Interviewer: The target is a HigA family addiction module antidote protein from Bacteroidota: MSTYKVIGNDGRELRPAFPTHPGEVLEMELEARELKKSSFAMDLRMYPSHFSDILKGRRGISAAIALKLEKALGIDAAFWLRMQMDYDLAIERQKLVEA

The starting minibinder is: SENDLDRLIEFLIRKLVKLLSELGEDDGDDLPEEEKEEIGELIEAMEAAMKDGDGIEVIRILLQLMKIVKAAKKRKKAKQ

Backbone model:
């Protein structure tokens, strides 16, 4: 379960907060550094389409990708992997509630 | 490193402040009371996460706050 919830006027829990995919953080980091997405993907030796999938949340960040990001950006691989794990768990928990 | 997370946090705070100024929050607030309460709870949670040194949670909360403000901006523009 998320550590916080959205509660409506009638006291009922609103739709659960959207889980944060690490691709959202990565996109913001590239924006902060003024780095172009396609050029950065090539620096990681990654096809731009695969990188775009990560940024849009369609592809997860593996340990290998997390280590590439650590080397290129200085942000620990553990950060990326923890965010990915939390996202995956949040998605699977939503399925269990809706089932 | 922690310096890179602090820099990202600062960047996200600047974006959030800009989004809030574009919404006109100081002028008599277009947000429903329940969203105001949600924002307050998220700010408290962010302060607790900062105290705990949990940079991941701080970033997650900042992104959630930005989503709330962006949704409010879309509603306001849809009324125009």
């Amino acid at each position: 379960m998320s550590t916080y919830k959205v509660i409506g006027n009638d006291g009922r829990e609103l739709r659960p907060a959207f889980p944060t995919h690490p691709g959202e953080v990565l996109e913001m980091e590239l924006e902060a550094r003024e780095l172009k997405k396609s050029s950065f993907a090539m620096d990681l030796r990654m096809y731009p389409s695969h990188f775009s999938d990560i940024l849009k949340g369609r592809r997860g960040i593996s340990a290998a990708i997390a280590l590439k990001l650590e080397k290129a950006l200085g942000i620990d691989a553990a950060f990326w992997l923890r965010m990915q794990m939390d996202y995956d768990l949040a998605i699977e928990r939503q399925k269990l509630v809706e089932a | 490193s922690e310096n890179d997370l602090d820099r990202l946090i600062e960047f996200l705070i600047r974006k959030l402040v800009k989004l809030l100024s574009e919404l006109g929050e100081d002028d008599g607030d277009d947000l429903p009371e329940e969203e105001k309460e949600e924002i307050g709870e998220l700010i408290e949670a962010m302060e607790a996460a900062m105290k705990d040194g949990d940079g991941i949670e701080v970033i997650r909360i900042l992104l959630q706050l930005m989503k709330i403000v962006k949704a409010a901006k879309k509603r306001k523009k849809a009324k125009q």

All structures and outcomes here are computed, not measured.

Binder Asp4 forms a salt bridge with target Arg33 and touches Ile75, while binder Leu63 grazes the target around Met28. Does Asp4Phe/Leu63His make the binder stick better?

Designer: No, predicted binding stays roughly level, so the start remains the incumbent. Phe4 meets target Glu29, Ile75 and Phe79, and His63 meets Met28. The pose shifts and salt bridges disappear, perhaps cancelling the added packing.

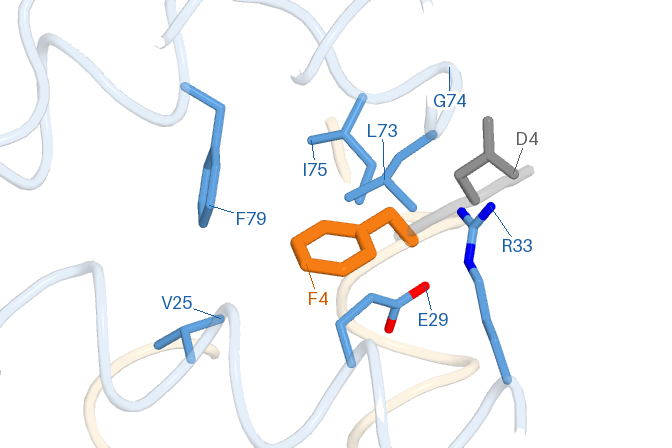
Asp4Phe near target Arg33, Ile75 and Phe79, with the old side chain gray, the new orange and the target blue. Here and below, any dashes link polar atoms that lie close in one sampled model; the discussion ignores those that don't recur across predictions.

Interviewer: Binder Leu5 rests on target Phe79, and Gln64 brushes target Ala17 and Phe18. Does Leu5Asp/Gln64Lys improve, impair or maintain binding?

Designer: It likely impairs it severely, with no reliable pose predicted. A charge against Phe79's ring is a plausible cause.

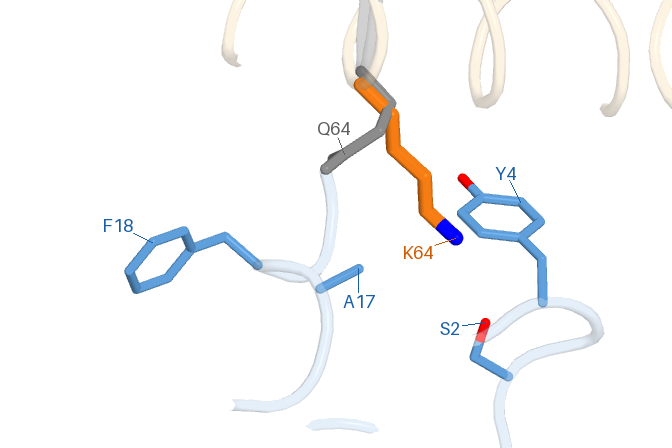
Gln64Lys, overlaid on the earlier pose, near target Ala17 and Phe18.

Interviewer: Binder Ser1 hydrogen-bonds to target Gly74 through their backbones, and Arg60 pairs with target Asp86. Is the binder improved by Ser1Val/Leu5Phe/Arg60Ser?

Designer: It appears not; modelled binding worsens. Phe5 keeps target Phe79 and Ser60 bonds to target Thr20, but the pose shifts, and losing the interactions you describe may outweigh that.

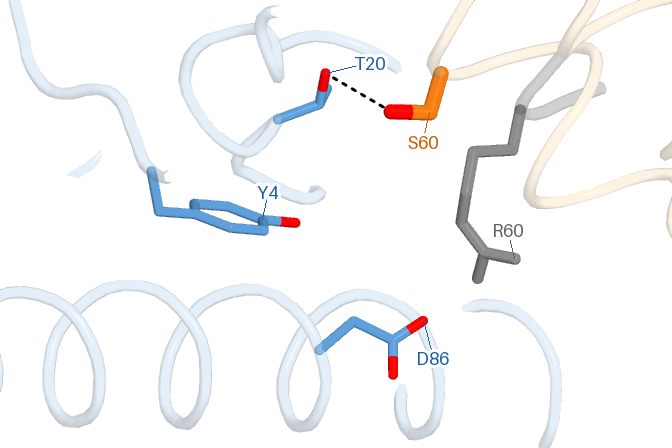
Arg60Ser near target Thr20 and Asp86.

Interviewer: Binder Glu41 has no steady partner, and Ile56 lies against target Phe79, Arg82 and Met83. Will Glu41Ala/Ile56Tyr engage the target more strongly?

Designer: Yes, far more strongly in the prediction, making this the incumbent. Tyr56, on helix 3, keeps that packing and hydrogen-bonds to target Asp86 and the backbone of Arg82 and Met83. A ring with a polar tip seems well suited here, though Ala41, grazing target Val6, may contribute.

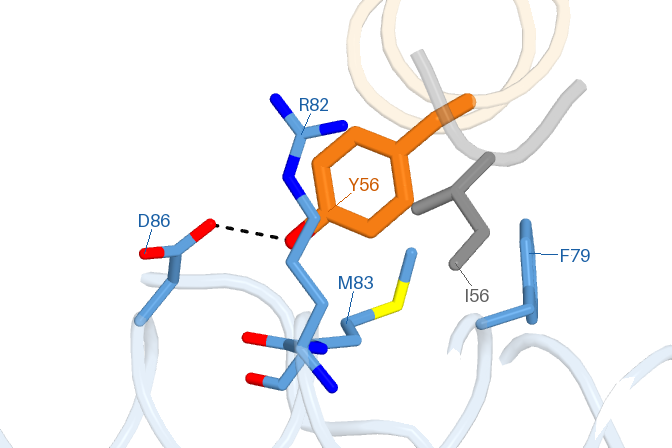
Ile56Tyr with target Phe79, Arg82, Met83 and Asp86.

Interviewer: Leu5Tyr/Glu38Ala/Ala45Gly/Tyr56Glu replaces that tyrosine, a leucine on target Ile75 and Phe79, and residues skimming target Leu14 and Val6. Gain, loss or no change?

Designer: A large predicted loss. Glu56 pairs with target Arg82 but lacks tyrosine's hydrogen bonds and Met83 contact, probably a poor trade. Glycine may also loosen helix 2.

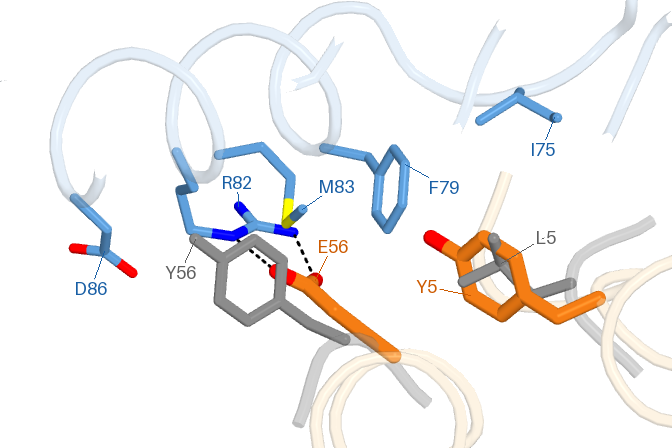
Tyr56Glu and Leu5Tyr around target Phe79 and Arg82.

Interviewer: Binder Asp4 and Arg60 hold their salt bridges, while Asp54 and Glu57 touch target Tyr4. True or false: Asp4Ile/Asp54Tyr/Glu57Asp/Arg60Leu costs binding.

Designer: False; computed binding is retained, and the incumbent stays. Ile4 meets target Ile75, and Leu60 meets target Tyr4, Thr20 and Met83, so nonpolar packing may compensate for the bridges.

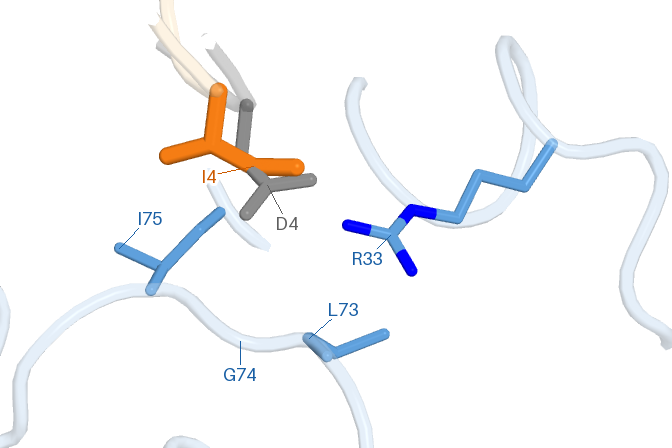
Asp4Ile near target Arg33 and Ile75.

Interviewer: Binder Phe11 covers target Glu31 and Ala32, Leu63 sits on Thr20, Glu24 and Val25, and Lys67 bonds to Glu24 and Phe18's backbone. Does Phe11Met/Leu63Phe/Lys67Ser stick better?

Designer: No, predicted binding is much worse. Met11 and Phe63 reach target Met28, but Ser67 holds nothing steadily. Losing lysine's charge pairing is a likely contributor.

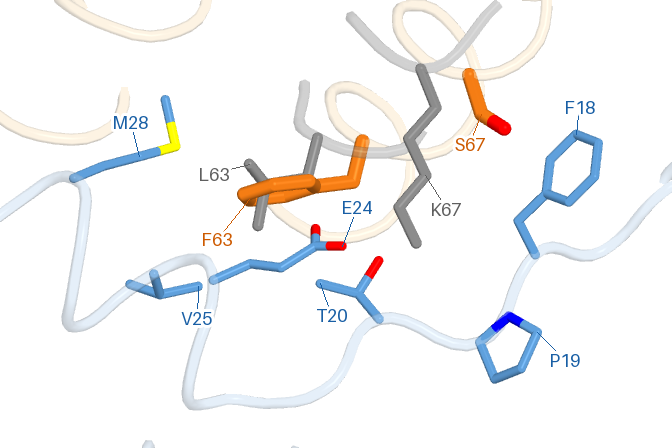
Leu63Phe and Lys67Ser near target Phe18, Glu24 and Met28.

Interviewer: Binder Leu8 leans on target Met28 and Glu29, while Arg60 and Lys67 pair with target Asp86 and Glu24. What is your estimate for Leu8Lys/Arg60Ile/Lys67Met?

Designer: It likely impairs binding greatly; no dependable complex is predicted. Burying a charge at position 8 while removing salt bridges could explain it.

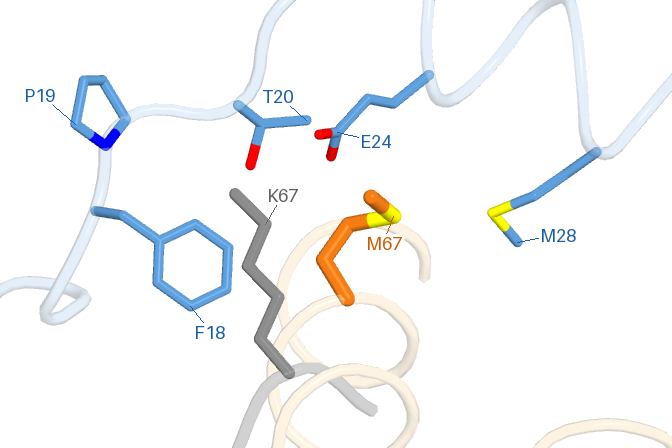
Lys67Met near target Phe18 and Glu24.

Interviewer: Binder Ser1, Leu8 and Arg60 still meet target Gly74, Met28 and Asp86, and Leu42 touches target Val6. Is Ser1Thr/Leu8Asn/Leu42Met/Arg60Tyr an improvement?

Designer: Apparently not; predicted binding falls sharply, again without a trustworthy pose. This step also makes position 8 polar, suggesting it needs a hydrophobic side chain.

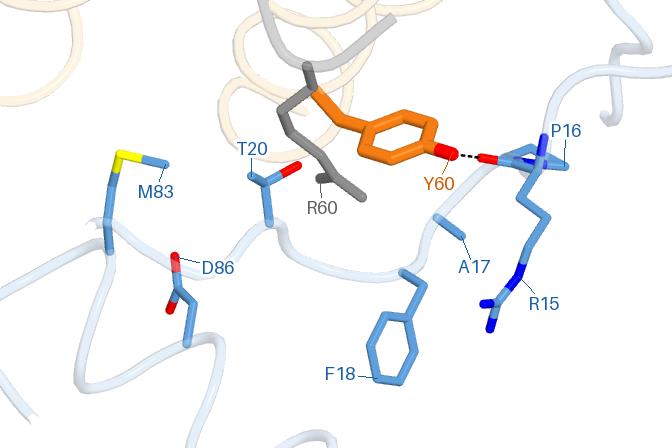
Arg60Tyr near target Thr20, Met83 and Asp86.

Interviewer: Ser1Gly/Asp4Thr/Asp54Pro alters the partners of target Gly74, Arg33 and Tyr4. Will it engage more strongly?

Designer: No, less strongly in the model. Thr4 finds target Ile75, probably too little to replace the Gly74 hydrogen bond, the Arg33 bridge and Asp54's contact with Tyr4.

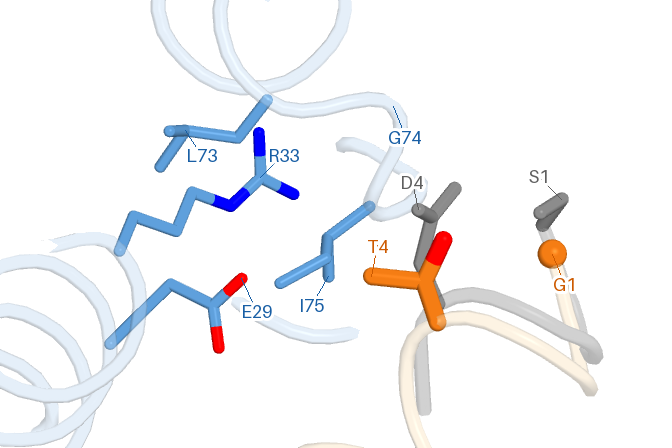
Asp4Thr and Ser1Gly near target Arg33, Gly74 and Ile75.

Interviewer: Binder Lys15 touches target Met28 and pairs with Glu31, and Leu63 rests on target Thr20, Glu24 and Val25. Gain, loss or no change from Lys15Val/Leu63His?

Designer: A large computed loss. His63 keeps its neighbours and adds target Met28, without hydrogen bonding. Valine cannot pair with Glu31, and binder Ala48 and Ala49 leave target Tyr4; either may matter.

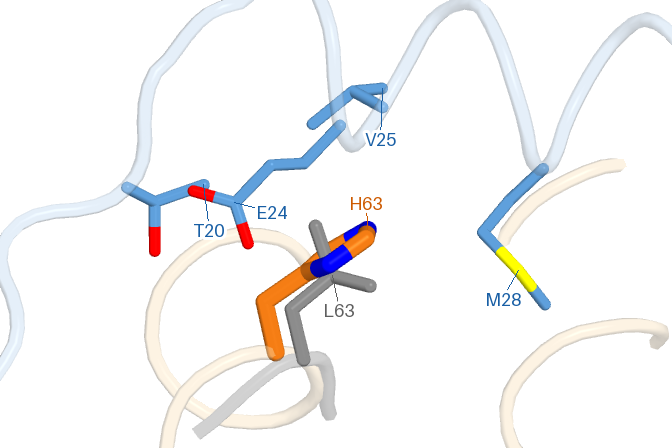
Leu63His among target Thr20, Glu24, Val25 and Met28.

Interviewer: Binder Arg60 contacts target Met83 and Asp86, Leu63 sits as before, and Met66 grazes target Met28. True or false: Arg60Val/Leu63His/Met66Ile costs binding.

Designer: False; it gains predicted binding and becomes the incumbent. The Asp86 bridge goes, but His63 now hydrogen-bonds to target Thr20 and Glu24. Histidine may pay off only when its surroundings let it satisfy its polar groups.

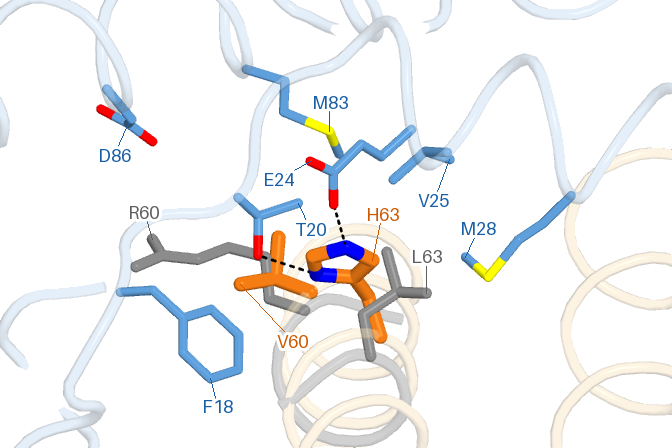
Leu63His and Arg60Val near target Thr20, Glu24 and Asp86.

Interviewer: Binder Asp4 pairs with target Arg33, Leu12 touches target Met28, and Asp26 and Ala71 lack steady partners. Is the binder improved by Asp4Phe/Leu12Met/Asp26Leu/Ala71Val?

Designer: It appears so in the prediction, and these mutations carry forward. Phe4 covers target Ile75 and Phe79, Val71 reaches target Phe18, Met12 keeps Met28, and Leu26 stays free. Broader hydrophobic contact probably helps, though no single mutation can claim it.

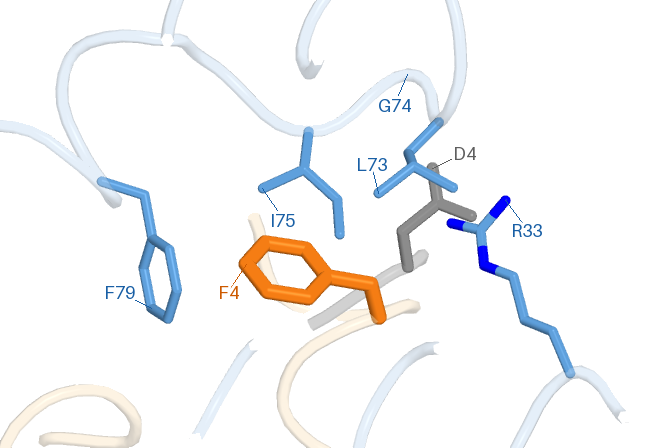
Asp4Phe beside target Ile75 and Phe79.

Interviewer: Phe4Ala/Glu38Lys/Asp54Thr/Tyr56Gln replaces the rings on target Phe79, a glutamate on target Pro16 and Ala17, and an aspartate on Tyr4. Will it engage more strongly?

Designer: No, less strongly, as modelled. Gln56 still bonds to target Asp86 but loses Arg82, Ala4 loses Phe79, Thr54 leaves Tyr4, and Lys38 approaches target Arg15. Thinner packing and charge repulsion are plausible causes.

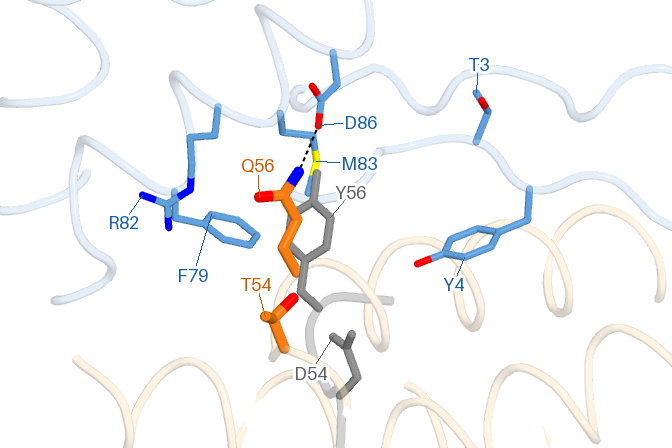
Tyr56Gln and Asp54Thr near target Tyr4, Phe79 and Asp86.

Interviewer: Binder Ser21, Gly40 and Ile61 make no lasting target contact. Gain, loss or no change from Ser21Ala/Gly40Ala/Ile61Leu?

Designer: Essentially no predicted change, so the incumbent stands. Only Leu61 even brushes the target, which probably explains it.

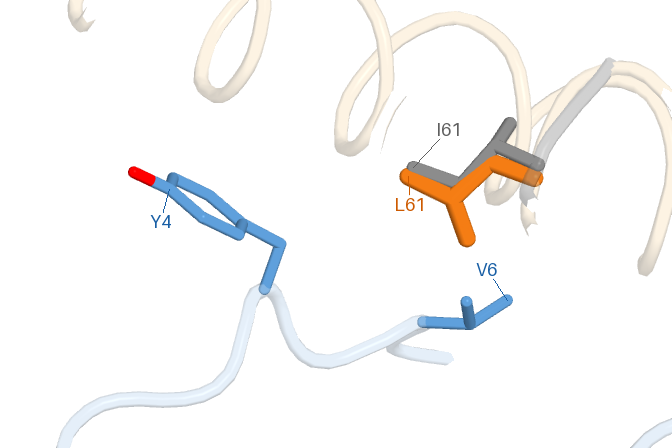
Ile61Leu near target Tyr4 and Val6.

Interviewer: Binder Phe4 covers target Ile75 and Phe79, Ala48 and Glu57 touch target Tyr4, and Gly55 is free. True or false: Phe4Pro/Ala48Glu/Gly55Gln/Glu57Met costs binding.

Designer: False; expected binding holds, without displacing the incumbent. Pro4 keeps Ile75, and Glu48 and Met57 keep Tyr4. The contacts don't explain why losing the ring, and binder Arg7's bridge to target Glu29, costs so little.

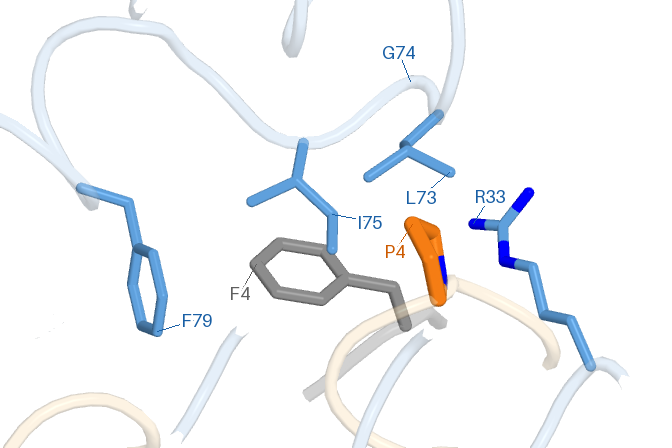
Phe4Pro near target Ile75 and Phe79.

Interviewer: Binder Leu8 touches target Met28, Glu37 bonds to target Asn9's backbone, Ala48 meets Tyr4, and Arg75 skims Phe18. Does Leu8Val/Glu37Leu/Ala48Pro/Arg75Lys stick better?

Designer: No, predicted binding worsens. Val8 keeps Met28, but Leu37 loses the hydrogen bond and Pro48 leaves target Tyr4, possibly by distorting helix 2.

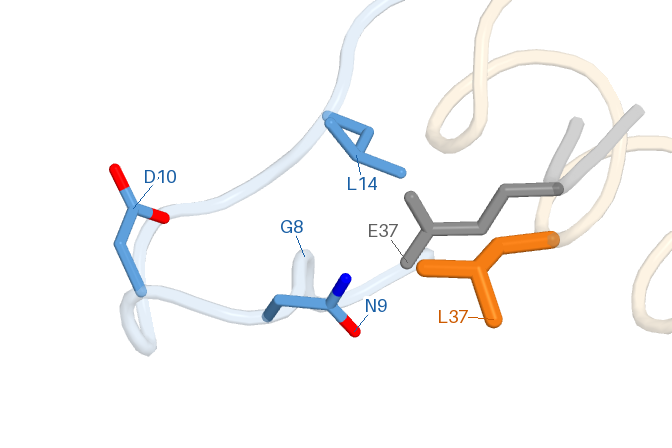
Glu37Leu near target Gly8, Asn9, Asp10 and Leu14.

Interviewer: Which design is best overall?

Designer: The one carrying Asp4Phe/Leu12Met/Asp26Leu/Glu41Ala/Ile56Tyr/Arg60Val/Leu63His/Met66Ile/Ala71Val, predicted to bind far better than the start: SENFLDRLIEFMIRKLVKLLSELGELDGDDLPEEEKEEIGALIEAMEAAMKDGDGYEVIVILHQLIKIVKVAKKRKKAKQ

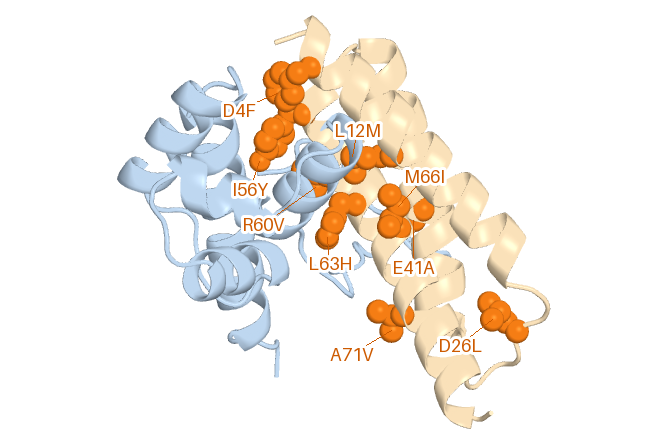
The final complex, with the target pale blue, the binder pale orange and mutated side chains as orange spheres.

Interviewer: What does this target want from a binder?

Designer: Mutations came in groups, so individual roles are inferred. On binder helix 3, the predictions favor packing combined with polar bonds: Tyr56 against target Phe79, Met83 and Asp86, His63 where it can bond to target Thr20 and Glu24, and Lys67 paired with Glu24. Val71 adds nonpolar contact with target Phe18.

On helix 1, they favor hydrophobic side chains at 5, 8, 11 and 12, facing target Phe79 and Met28, with Lys15 beside target Glu31. Helix 2 lies along target Tyr4 and Val6, with Glu37 and Glu38 bonding to the target's backbone. Binder positions 4 and 60 can trade their salt bridges for nonpolar side chains.

The predictions disfavor charge at binder position 5, polar residues at 8, proline at 48, and giving up Tyr56, Lys15 or Lys67.